Student: The target is a NIPSNAP family containing protein from Actinomadura.

Target sequence: MTGVLDTVVLPEPTVEMWLRRWRGEYLPGARERGLRFERMWRCYTGPEQVTVYLLWSLQTAYDFYAMRAAAAADPSVTEFWAATDALAHDRERRVLEEVPCPAG

Starting nanobody, numbered sequentially: QVQLQESGGGLVQAGGSLRLSCAASGSTSGIYTMGWYRQAPGKEREFVAGISSDGSTVYADSVKGRFTISRDNDTVYLQMNSLKPEDTAVYYCAAELYVPRRGGGDGDYWGQGTQVTVSS

Structure prediction before any mutation:
């Protein structure tokens, strides 16, 4: 299983609006491209600064490659991230390989 | 930044073989995957074959057993055997970084493409 972690560093006043836009503009397309949304977190990481963490998963390596092709062909992906970059102090995406861990 | 340059395309008869190359240059130490995609006229770009930094390979069902992806340092190859007219397309090389950052979409890099034409 491949994990994808998005990290978006936002001014606190913009967080709720950004989450609504993410839900409406990015999430549906991401699901169609094969990204399974797992979990979201947020925390304060500075004065009036909130970092949002968004964890996705893909079942197979094939799904990652297929999602990449689909995302490259979808202009709404570029538009969404450009709008995010106009608000955010920073963002990154990390590709993660699962390491099985014992339950609690 | 990463730059990708494809080569090795051309015209070949059905049943023949071609070998594509993709050379990556620039800040290549962060490359997570490299892969080959193709786009035929009037069709969407589709995945062909990929190789990850640990050497793991993945193939589209349509090319399994006929195509082989391999990597030597920052150059990725696609050996295409038993070519069919349906394989006719522009072939693109792509790379994904472990930690792409802001500036663009989901953080991938693409070559300009190389034409493969398979005649019957």
């Amino acid at each position: 299983m491949t994990g994808v972690l998005d990290t978006v560093v936002l001014p606190e006043p913009t967080v709720e609006m950004w989450l609504r836009r993410w839900r409406g503009e990015y999430l549906p397309g991401a699901r169609e491209r094969g990204l399974r949304f797992e979990r979201m977190w947020r925390c304060y990481t500075g004065p009036e600064q909130v970092t949002v963490y968004l964890l996705w998963s893909l079942q197979t390596a094939y799904d990652f490659y297929a999602m990449r092709a689909a995302a490259a062909a979808d202009p709404s992906v570029t538009e969404f991230w450009a709008a995010t970059d106009a608000l955010a102090h920073d963002r990154e995406r990390r590709v993660l390989e699962e390491v099985p861990c014992p339950a609690g | 930044q990463v730059q990708l340059q494809e080569s090795g395309g051309g015209l070949v008869q059905a049943g023949g073989s071609l070998r594509l190359s993709c050379a990556a240059s620039g800040s290549t130490s962060g490359i997570y995957t490299m892969g080959w995609y193709r786009q035929a006229p009037g069709k969407e770009r589709e995945f062909v074959a990929g190789i990850s930094s640990d050497g793991s390979t993945v193939y589209a069902d349509s090319v399994k057993g006929r195509f082989t992806i391999s990597r030597d340092n920052d150059t990725v190859y696609l050996q295409m055997n038993s070519l069919k007219p349906e394989d006719t397309a522009v072939y693109y090389c792509a790379a994904e970084l472990y930690v792409p950052r802001r500036g663009g979409g989901d953080g991938d890099y693409w070559g300009q493409g190389t034409q493969v034409t398979v005649s019957s």

Tutor: All structures and effects on binding here are computed by a model, not measured.

Student: What happens with G to S at position 50 and P to F at position 100 of the nanobody?

Tutor: This variant is predicted to impair binding. In CDR2, S50 gains a hydrogen bond and packing with target Y65, but binder Y37 and I51 lose their hydrogen bonds to that residue. In CDR3, F100 keeps the backbone bond to target R93 without proline's packing. The starting design remains the parent.

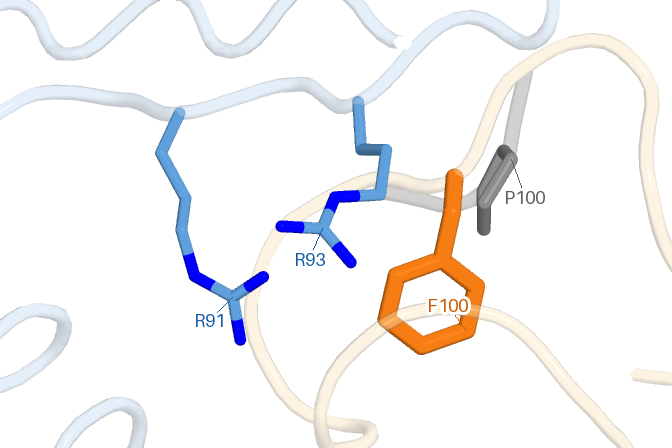
P to F at position 100 near target R91 and R93, with the old side chain gray, the new one orange and target residues blue. The close-ups each come from a single predicted structure, whose polar contacts are dashed; the text follows the consensus of the predictions, so the two can differ.

Student: What about G to N at position 104 and D to Q at position 108?

Tutor: Together they are predicted to improve binding, giving a new parent. In CDR3, position 104 only grazes target R91 either way. Q108 gives up a salt bridge to target R68 but still rests against it, and binder E96 now packs there too. Binder R102 and D106 lose some polar contacts, so the contacts don't readily explain the gain.

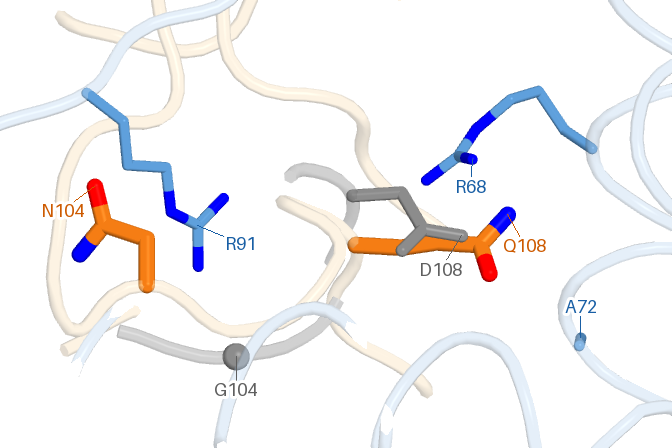
D to Q at position 108 and G to N at position 104, with target R68, A72 and R91.

Student: And R to K at position 101 with G to S at position 103?

Tutor: That pair is predicted to diminish binding sharply. K101 lacks arginine's salt bridge to target E92, and S103 loses glycine's backbone hydrogen bond to target D85. The neighboring binder R102 also loses contacts with D85, suggesting that this stretch of CDR3 no longer sits snugly.

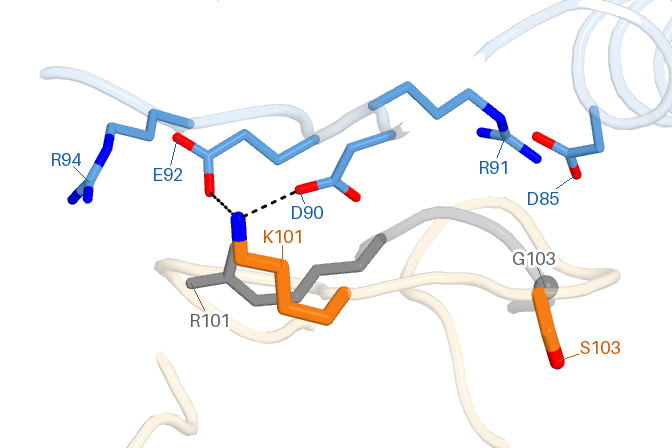
R to K at position 101 and G to S at position 103, with target D85, R91 and E92.

Student: How does Y to A at position 59 fare with R to A at position 101?

Tutor: The variant is predicted to impair binding. Position 59 in CDR2 hardly meets target Y62 before or after. The clearer change is at 101, where alanine cannot form the salt bridge to target E92, a plausible cost.

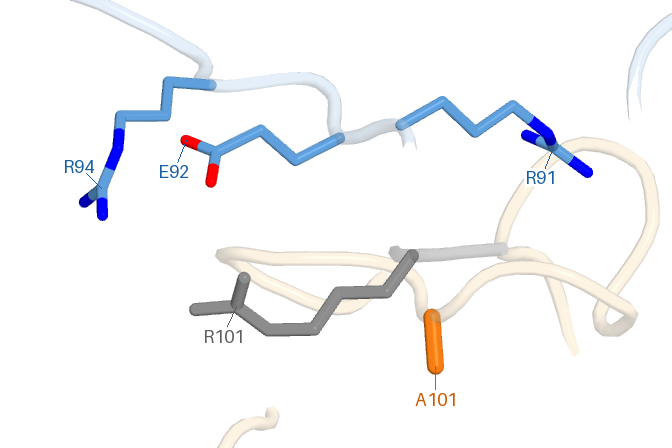
R to A at position 101, beside target R91, E92 and R94.

Student: What comes of T to P at position 33 and Y to L at position 98?

Tutor: They are predicted to diminish binding. L98 gains packing against target R94, but in CDR1, P33 largely loses threonine's contact with target Y65, and binder Y32 leaves target V95. Those losses may outweigh the gain.

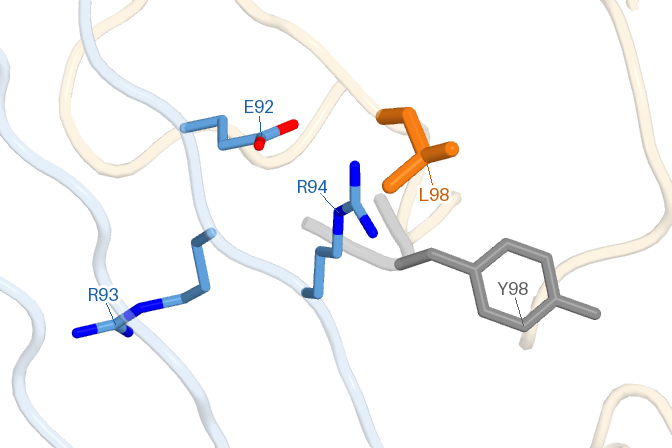
Y to L at position 98 near target E92, R93 and R94, with the parent overlaid on the new pose.

Student: What about E to T at position 96 and G to Q at position 105?

Tutor: This combination is predicted to impair binding. T96 lies against target F64 but drops the packing and salt bridge with target R68. Q105 reaches target T78, W81 and A82, while the backbone hydrogen bonds from binder 105 to target R91 and binder G103 to target D85 disappear. The added packing apparently doesn't compensate.

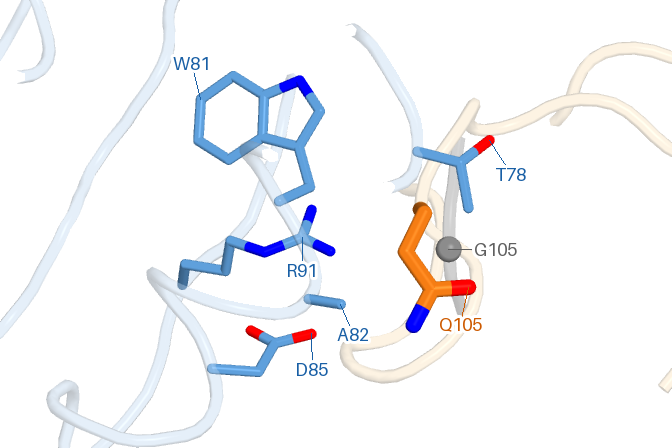
G to Q at position 105, with target T78, W81, A82, D85 and R91.

Student: And D to E at position 106 with G to I at position 107?

Tutor: These are predicted to impair binding severely. In the parent, D106 forms a salt bridge with target R68 and touches target V77, while G107 just skims R68. The variant cannot be placed reliably on the target, so its contacts are uncertain. Crowding by isoleucine is only a guess.

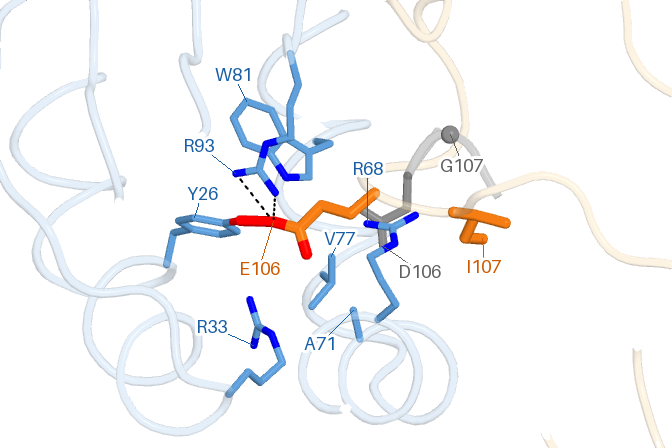
D to E at position 106 and G to I at position 107, with target residues including R68, V77 and W81.

Student: What do P to V at position 100 and R to K at position 101 do?

Tutor: They are predicted to boost binding, and both are carried forward. V100 retains the backbone bond to target R93. K101 keeps the salt bridge to target E92 without arginine's closeness to the positive target R94. Binder Y98 gains a backbone bond to target V95, and binder R102 packs against target R91. Better pairing with the target's strand or less repulsion could be responsible.

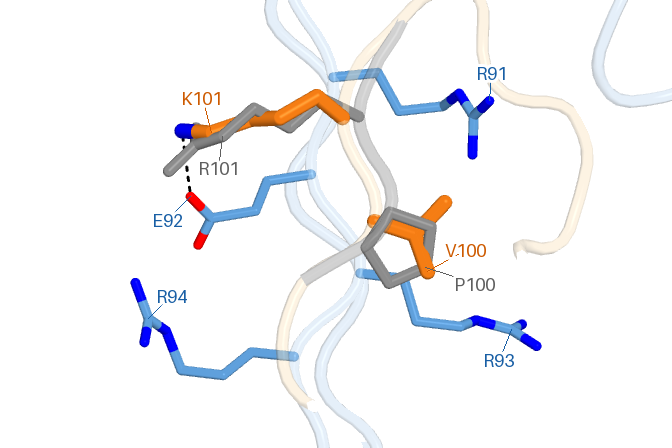
P to V at position 100 and R to K at position 101, along target R91 to R94.

Student: How about Y to N at position 32 and E to Y at position 96?

Tutor: This variant is predicted to improve binding and becomes the parent. N32 in CDR1 gives up contact with target F64 and V95, but Y96 in CDR3 now covers both, along with target R68, though without glutamate's salt bridge. Framework Y37 gains a hydrogen bond to the backbone of target Y65. One aromatic ring seems to take over from another on this largely hydrophobic patch, although neither substitution is tested alone.

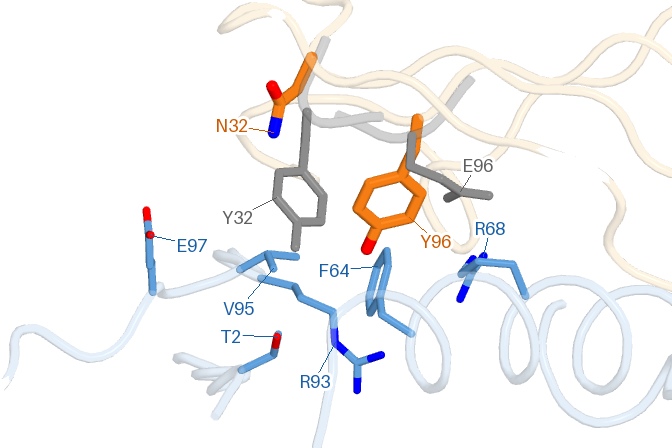
E to Y at position 96 and Y to N at position 32, with target F64, R68 and V95.

Student: What follows from G to D at position 50 and R to L at position 102?

Tutor: The pair is predicted to diminish binding greatly. Binder R102 hydrogen-bonds to the backbones of target D85, A88 and R91, whereas leucine merely brushes R91. D50 gains a salt bridge to target R68 and packing on target Y65, but binder T33, I51 and V58 lose contacts with the target's Y62 and Y65 patch. Either disruption could matter.

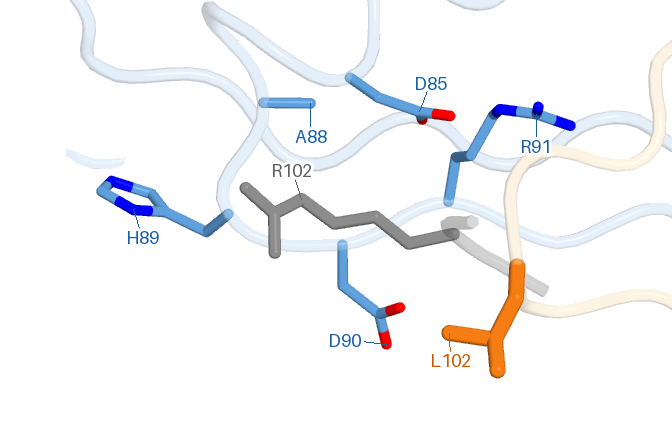
R to L at position 102, with target D85 and A88 to R91.

Student: And R to Y at position 102 with D to Q at position 106?

Tutor: That variant is predicted to impair binding. Y102 preserves the bonds to target D85 and R91 and packs against target H89 and D90, but loses the bond to target A88. Q106 hydrogen-bonds to target R68, A71 and T78, yet forms no salt bridge. Neutral side chains may be imperfect replacements for these charged ones.

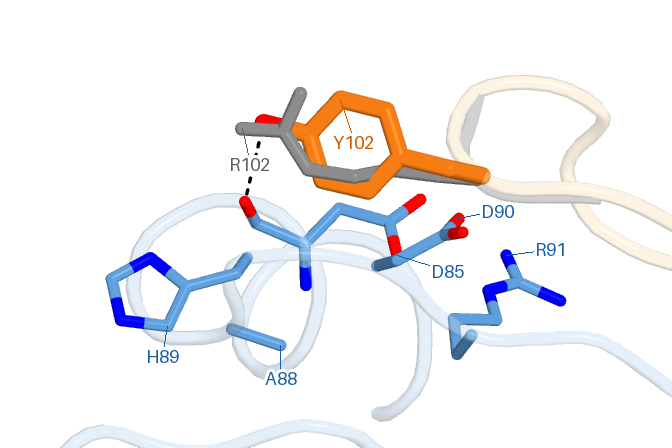
R to Y at position 102, among target D85, A88, H89, D90 and R91.

Student: What about Y to V at position 98 and G to S at position 103?

Tutor: They are predicted to diminish binding sharply. V98 gains a backbone bond to target V95, but S103 loses the bond to target D85 and makes no lasting contact. Both variants with this serine fare very poorly, suggesting that the loop needs glycine's flexibility or small size here.

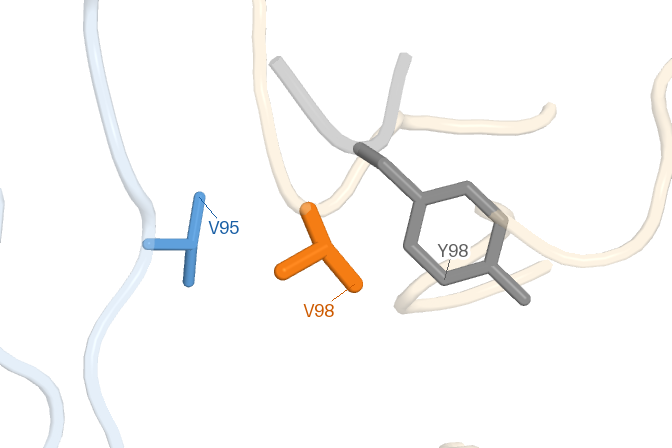
Y to V at position 98, beside target V95.

Student: How do Y to Q at position 98 and D to E at position 106 fare?

Tutor: Together they are predicted to impair binding. Q98 hydrogen-bonds to the backbone of target V95. The longer E106 keeps the salt bridge to target R68 and reaches target Y26, W81 and R93. These contacts look favorable and don't explain the result.

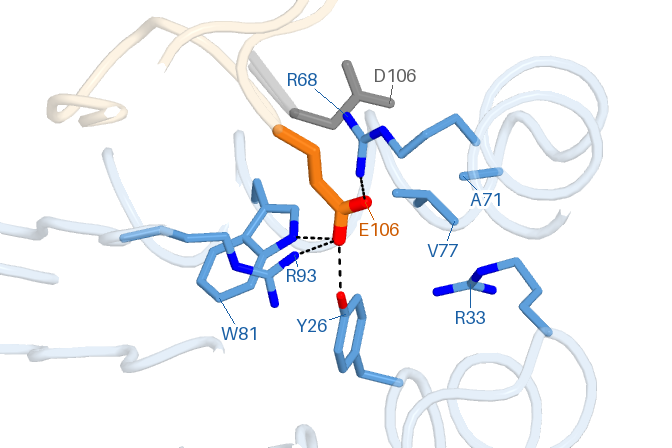
D to E at position 106, with target Y26, R68, V77, W81 and R93.

Student: And Y to D at position 98 with D to V at position 106?

Tutor: This pairing is predicted to diminish binding. Position 98 stays only loosely associated with the target's strand. V106 keeps the backbone bond to target R68 and packing on target V77, but cannot form the salt bridge. Binder V100 also loses packing on target R93, and both losses may contribute.

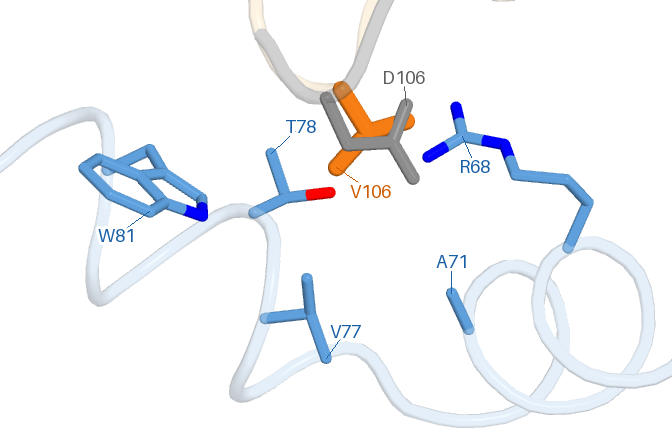
D to V at position 106, with target R68, A71, V77, T78 and W81.

Student: What happens with Y to I at position 96 and Q to D at position 108?

Tutor: These substitutions are predicted to impair binding. I96 contacts target Y65 instead of spanning target F64, R68 and V95, and binder I51 loses its bond to Y65. D108 trades a hydrogen bond to R68 for a salt bridge, which apparently cannot make up for the missing ring.

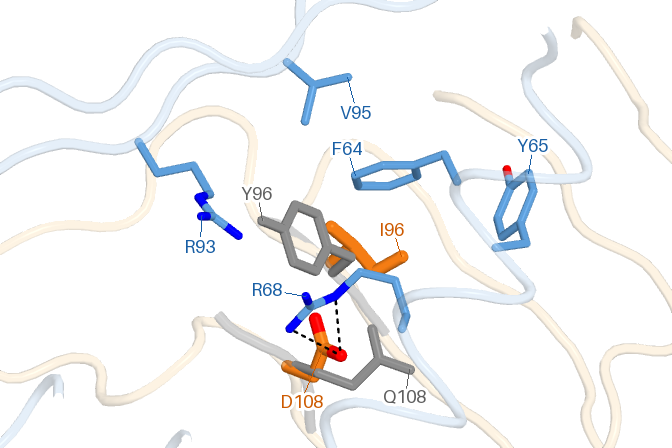
Y to I at position 96 and Q to D at position 108, with target F64, Y65, R68 and V95.

Student: What about Y to R at position 98 and G to D at position 105?

Tutor: The variant is predicted to diminish binding. Like tyrosine, R98 only skims target R93 to V95, and D105 keeps the backbone bond to target R91. The contacts offer no clear cause.

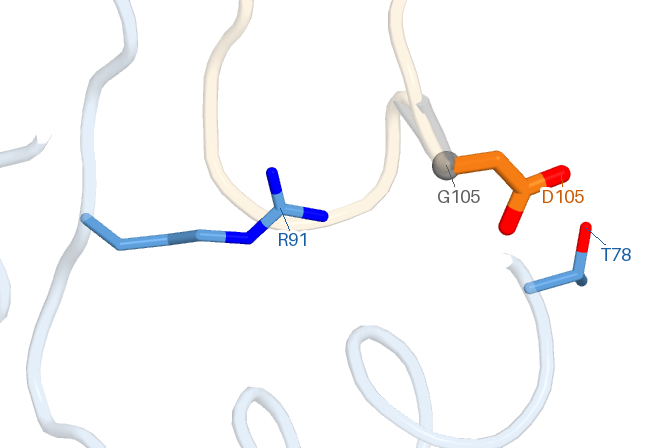
G to D at position 105, near target T78 and R91.

Student: And I to N at position 51 with G to A at position 105?

Tutor: They are predicted to impair binding. A105 preserves the backbone bond to target R91. In CDR2, N51 loses its backbone bond to target Y65 and binder V58 slips off that ring, although binder T33 gains a hydrogen bond to it. A looser fit around Y65 is plausible, but alanine may carry its own cost.

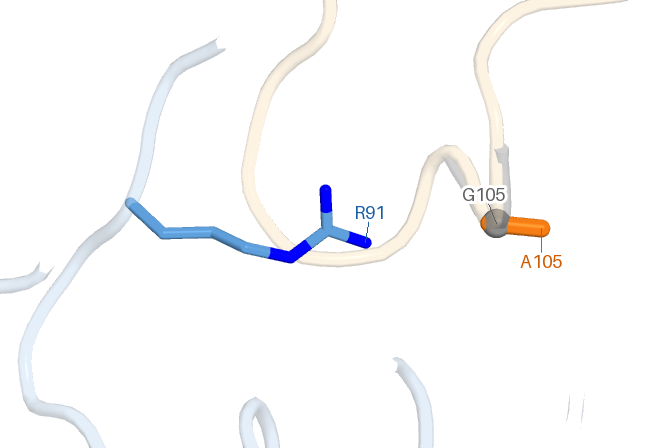
G to A at position 105, beside target R91.

Student: What do V to G at position 100 and Q to D at position 108 do?

Tutor: This pair is predicted to diminish binding greatly. G100 keeps the backbone bond to target R93 but has no side chain to pack there, and may make the segment too flexible. That outcome comes despite new salt bridges from binder D108 to target R68 and binder D106 to target R93.

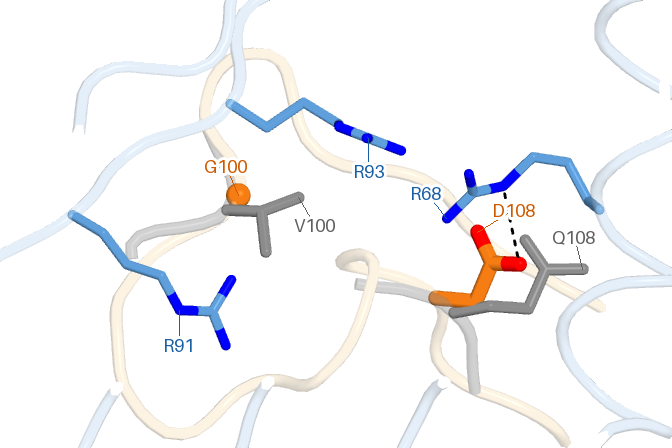
V to G at position 100 and Q to D at position 108, with target R68, R91 and R93.

Student: Which design is best overall?

Tutor: The current parent, which is predicted to bind far better than the starting nanobody. It carries Y to N at position 32, E to Y at position 96, P to V at position 100, R to K at position 101, G to N at position 104 and D to Q at position 108, and its interface is modelled with confidence.

Its sequence: QVQLQESGGGLVQAGGSLRLSCAASGSTSGINTMGWYRQAPGKEREFVAGISSDGSTVYADSVKGRFTISRDNDTVYLQMNSLKPEDTAVYYCAAYLYVVKRGNGDGQYWGQGTQVTVSS

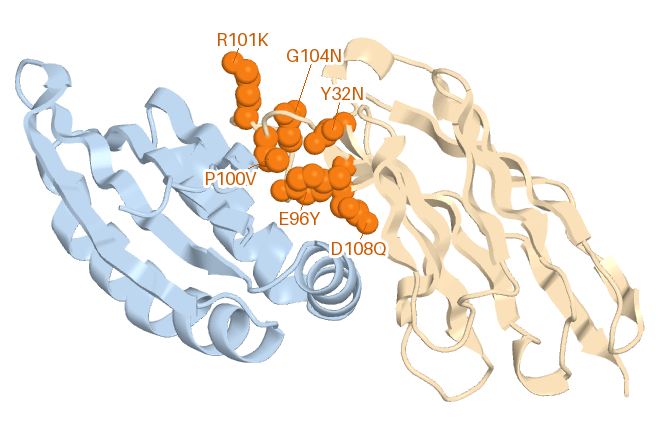
The whole final complex, with the target pale blue, the binder pale orange and side chains that differ from the start as orange spheres.

Student: What does this target want from a binder?

Tutor: Substitutions come in pairs, so individual preferences are inferences. The predictions favor a CDR3 that follows the target's strand, with binder V99 against target E92 and R94, and valine at 100 pairing with and packing on target R93, followed by lysine at 101. They favor arginine at 102 to reach the backbones of target D85 and A88, and glycines at 103 and 105.

Around target R68, they favor an aromatic ring at 96 that also covers target F64 and V95, a short acidic side chain at 106, and neutral glutamine at 108. Binder T33, Y37, F47, I51 and V58 hold the helical patch around target Y62 and Y65, while binder W110 rests on target A72.

They argue against serine at 103, glycine at 100, leucine at 102 and added side chains at 50. Extra salt bridges or hydrogen bonds do not guarantee better predicted binding, especially when existing packing or backbone contacts are lost.